How does a small protein hold on to a surface where long, flexible lysines and arginines are mixed with small nonpolar and hydroxyl-bearing side chains? Charged groups resist burial without a partner, while small side chains offer little area to cover. This is the problem posed by the target, a Ner winged helix-turn-helix DNA-binding domain-containing protein from Idiomarina. All structures and binding outcomes here are computed predictions, and none comes from an experiment.

Target sequence: MNNKSCKKARVAPGPASDMHPADVKCALEKAGWSLRQLSKKHNLSPSAFAKALVTRVPRLQKIIADELGINPWDIWPSRYDAQNNPIKFKRGRKPKNYSTESRHQGQGAAS

Starting 92-residue minibinder: GEDLFDVLASLTEESIMRAARRALRNGASRRQRRNVRFFLIWFLWDDDDEDFARFFRRNERSIKSGLRVILEFMARNGELSEEAFDRAAANQ

In silico complex, binder last:
């Protein structure tokens, strides 16, 4: 089975190769930033960088990496390809049903 | 004090998704599952644009409630310290 086209090529490096979110949070604290402070600096909700530590948000990953003085692909190898570009997943950017209330806005201000 | 999002920031995506799937499958009430789905919309959003910020502002209570359900499931399943969960939940 040792076929390199089966399992190895598909998952290397996997999420286990990434720095653990707790360690990234600790590294930011050692560099002088809480997640709330960093969010405030960038005019984001207090939870924005907490999310970026746990799941893929390429723009925020770059900000974290810049603060730590290292490349984002060294923090999250599993999130970048061989050319160090962020890997895009099938999830897409926006869920289709998030805008139920936007639909009401399209009908008029009163609703 | 540390809130639920501070706890989230110390966990892996895989562990969060595993607990969310358990809750959606048959581990939570109908209301809890709805809140977990709001959390997942937010959690799986792949950028930080204006629509993302607006979604969070409009649905913050549902998103927080969904996260609470997930972390509670993790704590009861031994995947998260019950003390850590209790402390974070009290800060909400």
């Amino acid at each position: 089975m040792n076929n390199k086209s089966c399992k190895k090529a598909r998952v290397a490096p996997g999420p286990a190769s990434d720095m653990h979110p707790a360690d990234v949070k600790c590294a930011l604290e050692k560099a002088g930033w809480s997640l709330r402070q960093l969010s405030k600096k960038h005019n984001l909700s207090p939870s924005a960088f907490a999310k970026a530590l746990v799941t893929r948000v390429p723009r925020l990953q770059k900000i974290i990496a810049d603060e730590l003085g290292i490349n984002p692909w060294d923090i999250w190898p599993s999130r970048y390809d061989a050319q160090n570009n962020p890997i895009k997943f099938k999830r897409g950017r926006k869920p289709k049903n998030y805008s139920t209330e936007s639909r009401h806005q399209g009908q008029g201000a009163a609703s | 004090g540390e809130d639920l999002f501070d706890v989230l920031a110390s966990l892996t995506e895989e562990s969060i998704m595993r607990a969310a799937r358990r809750a959606l499958r048959n581990g939570a009430s109908r209301r809890q599952r709805r809140n977990v789905r709001f959390f997942l919309i937010w959690f799986l959003w792949d950028d930080d644009d204006e629509d993302f910020a607006r979604f969070f502002r409009r649905n913050e209570r549902s998103i927080k409630s969904g996260l609470r359900v997930i972390l509670e499931f993790m704590a009861r399943n031994g995947e998260l310290s019950e003390e850590a969960f209790d402390r974070a939940a009290a800060n909400q």

Each trial mutates the parent, the best binder so far.

Problem 1. Binder Phe5, in helix 1, rests on target Ser47. Binder loop residue Trp45 lies against target Lys94, Pro95 and Tyr98 and makes a backbone hydrogen bond to Lys51. What follows from Phe5→Ser with Trp45→Ile?

Solution. Predicted affinity falls sharply, and no reliable binding pose emerges. Losing two aromatic surfaces probably costs packing, though their effects cannot be separated.

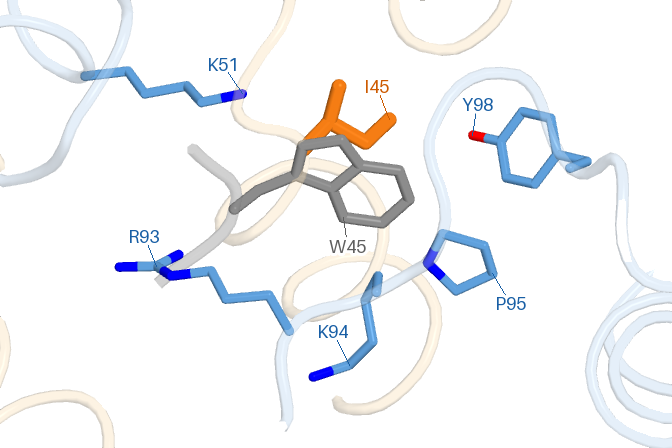
Trp45→Ile, with the old side chain gray, the new one orange, and target residues including Lys51, Pro95 and Tyr98 blue. The close-ups each come from a single predicted structure, whose polar contacts are dashed; the text goes by what most predictions agree on, which may be fewer bonds.

Problem 2. Binder Ile41, in helix 3, touches target Pro95, as does the binder's Trp45. How does Ile41→Arg with Trp45→Arg fare?

Solution. The calculation strongly disfavors the pair and cannot place the binder with confidence. Two added positive charges plausibly repel this basic region.

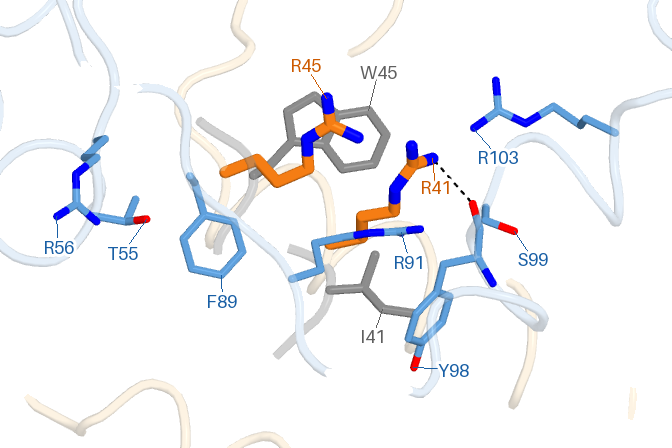
Trp45→Arg and Ile41→Arg, with target residues including Arg56, Phe89, Arg91 and Tyr98.

Problem 3. Binder Asn35, in helix 3, has no stable target contact, while Phe56, in helix 4, touches target Ser45. What do Asn35→Gly and Phe56→Ser do?

Solution. They are predicted to be tolerated, and the parent stays. Neither new residue holds a contact, and packing on target Thr55 and Leu60 thins. The ring at position 56 appears dispensable.

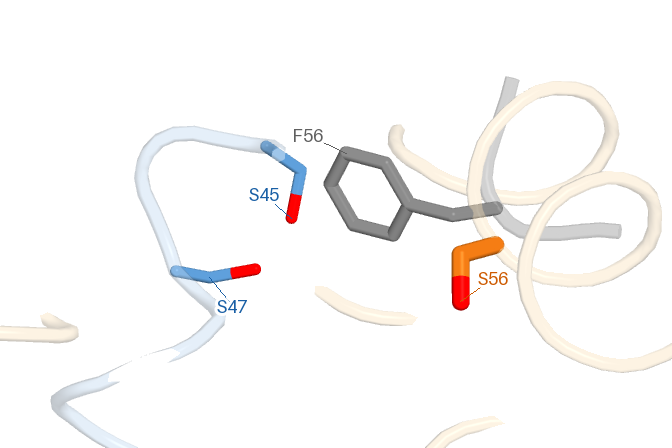
Phe56→Ser, with target Ser45 and Ser47.

Problem 4. Binder Ala9, in helix 1, sits against target Ala50. Binder loop residue Asp48 forms a salt bridge with target Arg59 and touches Leu60. What of Ala9→Leu with Asp48→Leu?

Solution. This design is far inferior by the score, and its pose is uncertain. Crowding at position 9, the missing charge pair, or both could be responsible.

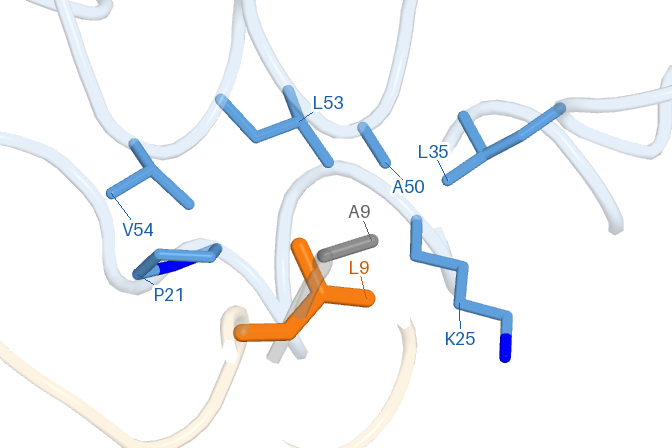
Ala9→Leu, with target residues including Ala50, Leu53 and Val54.

Problem 5. Binder loop residue Thr12 grazes target His20 and Val54. Does Thr12→Asp matter?

Solution. The mutant is predicted to bind more weakly. Asp12 only brushes target Pro21 and Val54, so the cost may come from an unpaired charge near nonpolar groups.

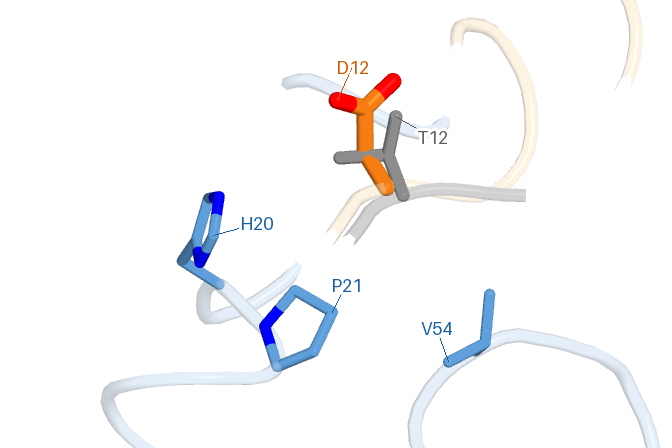
Thr12→Asp, with target His20, Pro21 and Val54.

Problem 6. Binder Trp45 covers target Lys94, Pro95 and Tyr98, and binder Phe55, in helix 4, meets the same tyrosine. What happens with Trp45→Pro and Phe55→Tyr?

Solution. Predicted affinity rises, and this becomes the parent. The binder shifts, setting Pro45 against target Arg56 and Phe89, while Tyr55 has no lasting contact. Binder Asp6 gains a backbone hydrogen bond to target Lys25, though some packing elsewhere is lost. Proline may stiffen the loop in a useful shape, but neither mutation is tested alone.

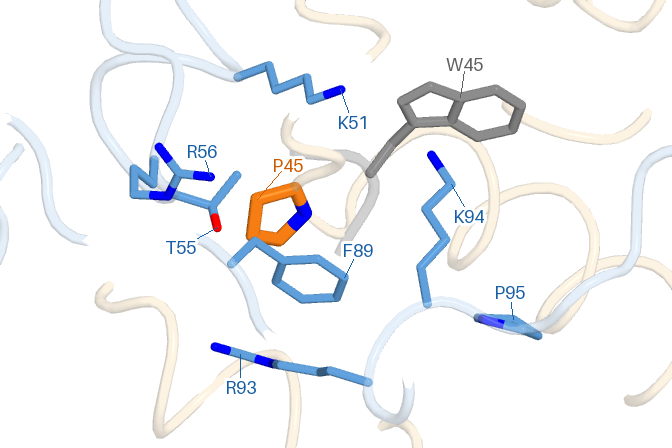
Trp45→Pro, with target residues including Arg56, Phe89, Lys94 and Pro95.

Problem 7. Binder Asp6, in helix 1, bonds to target Lys25 and pairs with Arg36. Binder loop residue Asp47 hydrogen-bonds to the backbone of target Phe89. What about Asp6→Pro with Asp47→Glu?

Solution. The pair is predicted to be very damaging. In an altered pose, Pro6 disengages, Glu47 makes a backbone hydrogen bond to target Lys51, and binder Pro45 leaves target Arg56 and Phe89. Proline may distort helix 1, or the longer acid may displace the loop.

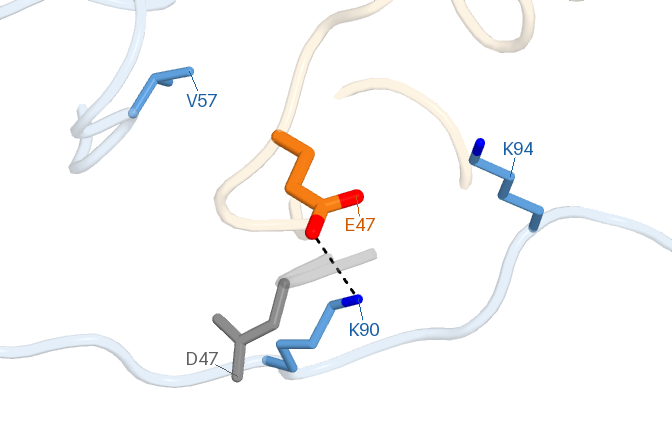
Asp47→Glu, with the parent overlaid on the new pose beside target Val57, Lys90 and Lys94.

Problem 8. Binder Ala9 still meets target Ala50, and binder Phe38, in helix 3, has no regular partner. How do Ala9→Asp and Phe38→Met compare?

Solution. Predicted affinity drops steeply. Asp9 forms a salt bridge with target Arg36 and Met38 stays free, but the binder moves and its Leu8 and Glu13 lose target Val54. A new charge pair apparently cannot replace that close fit.

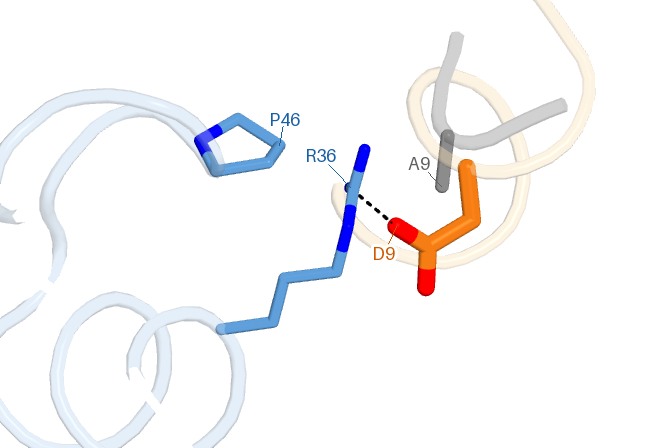
Ala9→Asp, with the parent overlaid on the new pose beside target Arg36 and Pro46.

Problem 9. Binder Ile41 now makes a backbone hydrogen bond to target Lys94. What does Ile41→Ala change?

Solution. The score hardly moves, so the parent stays. The pose adjusts, with Ala41 on target Tyr98 and binder Glu13 paired with target Arg56. Bulk seems unnecessary here.

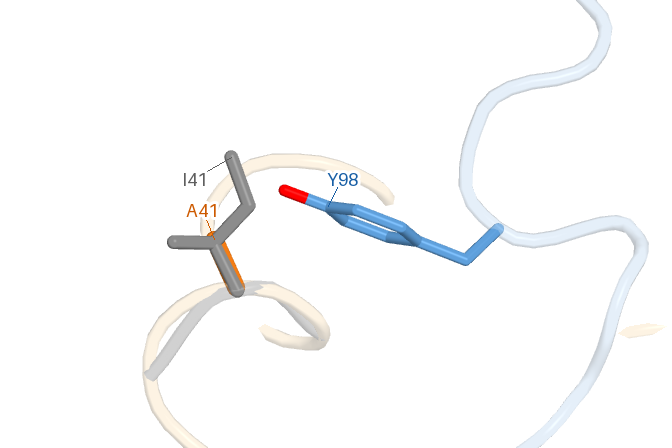
Ile41→Ala, with the parent overlaid on the new pose beside target Tyr98.

Problem 10. Binder Asp6 engages target Lys25 and Arg36, and binder Asp47 engages target Phe89. What results from Asp6→Gln with Asp47→Leu?

Solution. Predicted affinity is about level, and the parent is kept. In a shifted pose, Gln6 retains the backbone bond to target Lys25, while Leu47 finds no partner. New contacts with target Lys51 and Val57 may compensate, and neither acid looks essential.

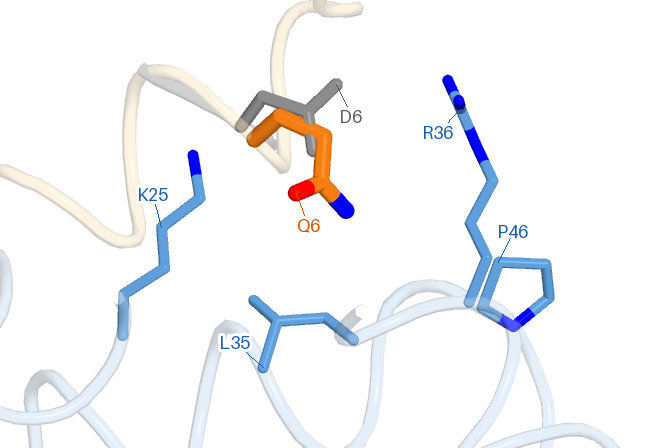
Asp6→Gln, with target Lys25, Leu35, Arg36 and Pro46.

Problem 11. Neither Phe38 nor Tyr55 of the binder consistently touches the target. What is the effect of Phe38→Asn with Tyr55→Phe?

Solution. The calculation disfavors it. The new residues also lack steady contacts, so the interface offers no explanation. Asparagine might destabilize helix 3.

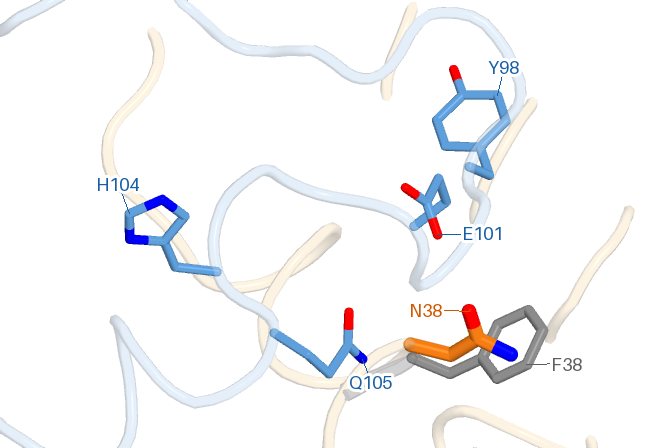
Phe38→Asn, with target Tyr98, Glu101, His104 and Gln105.

Problem 12. Binder Gln32, in helix 3, and Ala84, in helix 5, make no persistent target contact. How do Gln32→Glu and Ala84→Arg fare?

Solution. The pair is superior by the score and is carried forward. Neither residue engages the target. Elsewhere, binder Phe52 gains target Pro95, and binder Asp6 loses its backbone bond to target Lys25. The benefit is presumably indirect and cannot be assigned to either mutation.

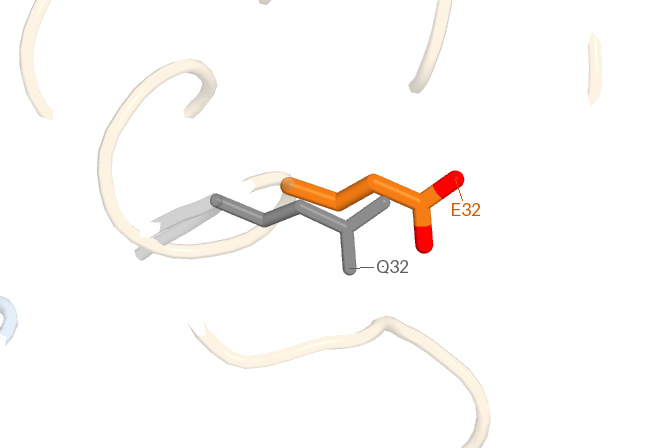
Gln32→Glu, with no target residue near enough to draw.

Problem 13. Binder Phe5 spans target Ser47 and Ala50, and binder Phe52, in helix 4, leans on target Pro95. What comes of Phe5→Leu with Phe52→Trp?

Solution. Weaker binding is predicted. Trp52 keeps target Pro95, but Leu5 reaches only target Ser47. Reduced coverage is a plausible cause, although tryptophan's bulk may contribute.

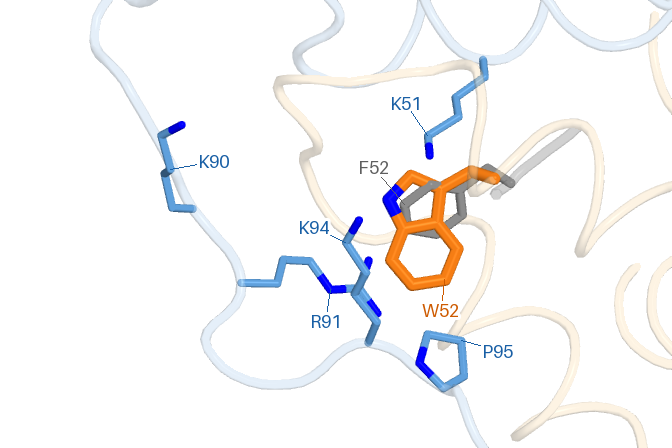
Phe52→Trp, with target residues including Arg91, Lys94 and Pro95.

Problem 14. Binder Asp6 rests against target Lys25. Binder Glu13, in helix 2, lies on target Val54 and Thr55, hydrogen-bonding to the latter. What of Asp6→Asn with Glu13→Ile?

Solution. The calculation heavily disfavors them. Both new residues merely skim their partners, and the repositioned binder loses loop contacts with target Arg56 and Phe89. Isoleucine's side chain cannot hydrogen-bond, and glutamine is tolerated at position 6, so suspicion falls on position 13, without proof.

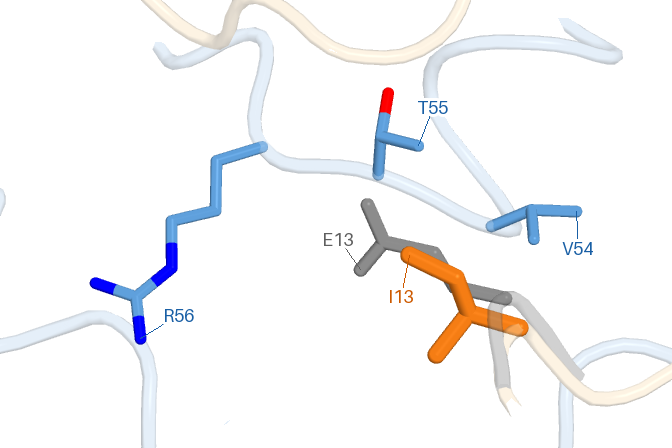
Glu13→Ile, with target Val54, Thr55 and Arg56.

Problem 15. Binder Leu8, in helix 1, contacts target Val54. What does Leu8→Met do?

Solution. The mutant is predicted to bind more tightly and becomes the parent. Met8 covers both Ala50 and Val54 of the target, and binder Phe52 gains target Arg91. The flexible, unbranched side chain probably fits this nonpolar patch more closely.

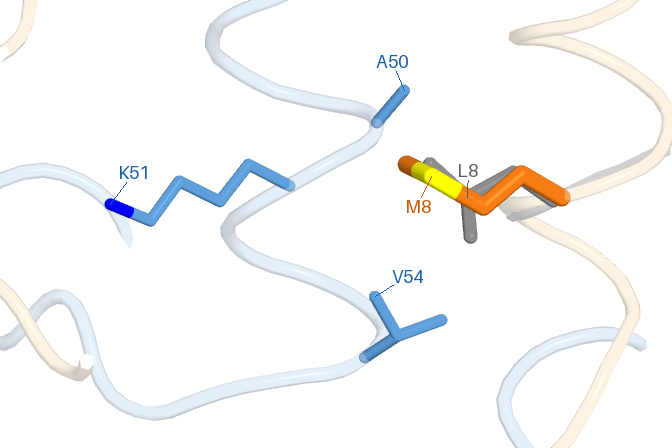
Leu8→Met, with target Ala50, Lys51 and Val54.

Problem 16. Binder Phe56 now lies against target Ser47. How does Phe56→Tyr compare?

Solution. It is predicted to be tolerated, without displacing the parent. Tyr56 touches target Ser45 and Ser47 amid small contact changes elsewhere. Like the earlier serine, it suggests a permissive position.

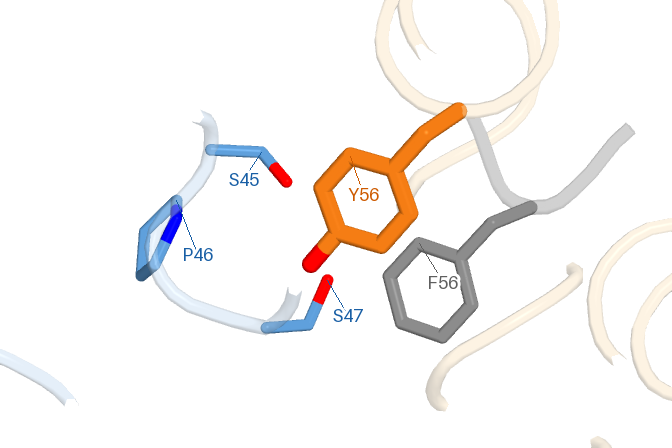
Phe56→Tyr, with target Ser45, Pro46 and Ser47.

Problem 17. Binder Arg54, in helix 4, has no stable target partner. What follows from Arg54→Ile?

Solution. Predicted affinity is essentially unchanged, and the parent stands. Ile54 is likewise unengaged, which probably explains the indifference, although binder Phe52 loses target Arg91.

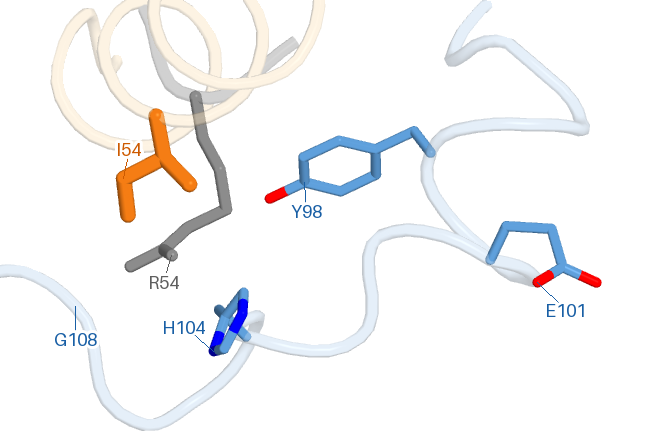
Arg54→Ile, with target residues including Tyr98, Glu101 and His104.

The best design overall comes from trial 15 and carries Leu8→Met, Gln32→Glu, Trp45→Pro, Phe55→Tyr and Ala84→Arg. It is far superior to the start by the score, with a confidently modelled interface.

Final sequence: GEDLFDVMASLTEESIMRAARRALRNGASRRERRNVRFFLIWFLPDDDDEDFARYFRRNERSIKSGLRVILEFMARNGELSEERFDRAAANQ

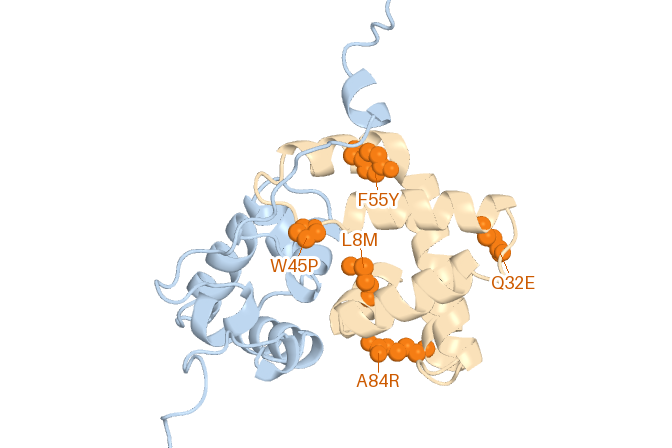
The final complex, with the target pale blue, the binder pale orange, and side chains that differ from the start as orange spheres.

The predictions favor close nonpolar coverage of target Ser47, Ala50, Lys51 and Val54. The binder supplies it with aromatic Phe5, flexible Met8 and small Ala9, alongside the untested Trp42 and Phe43. Binder Glu13 adds a hydrogen bond to target Thr55, and Pro45 lies against target Arg56 and Phe89. Binder Phe52 and Tyr55 cover target Pro95 in the final model.

Acids meet the surrounding charges: binder Asp3 and Asp6 pair with target Arg36, and binder Asp46 and Asp51 with target Arg91, the latter also reaching target Lys94. Binder positions 54 and 56 appear permissive, and position 41 accepts alanine.

The predictions argue against aspartate at binder position 12. On the less certain evidence of paired mutations, they also discourage smaller residues at 5, proline at 6, bulk or charge at 9, losing the polar group at 13, and arginines at 41 and 45.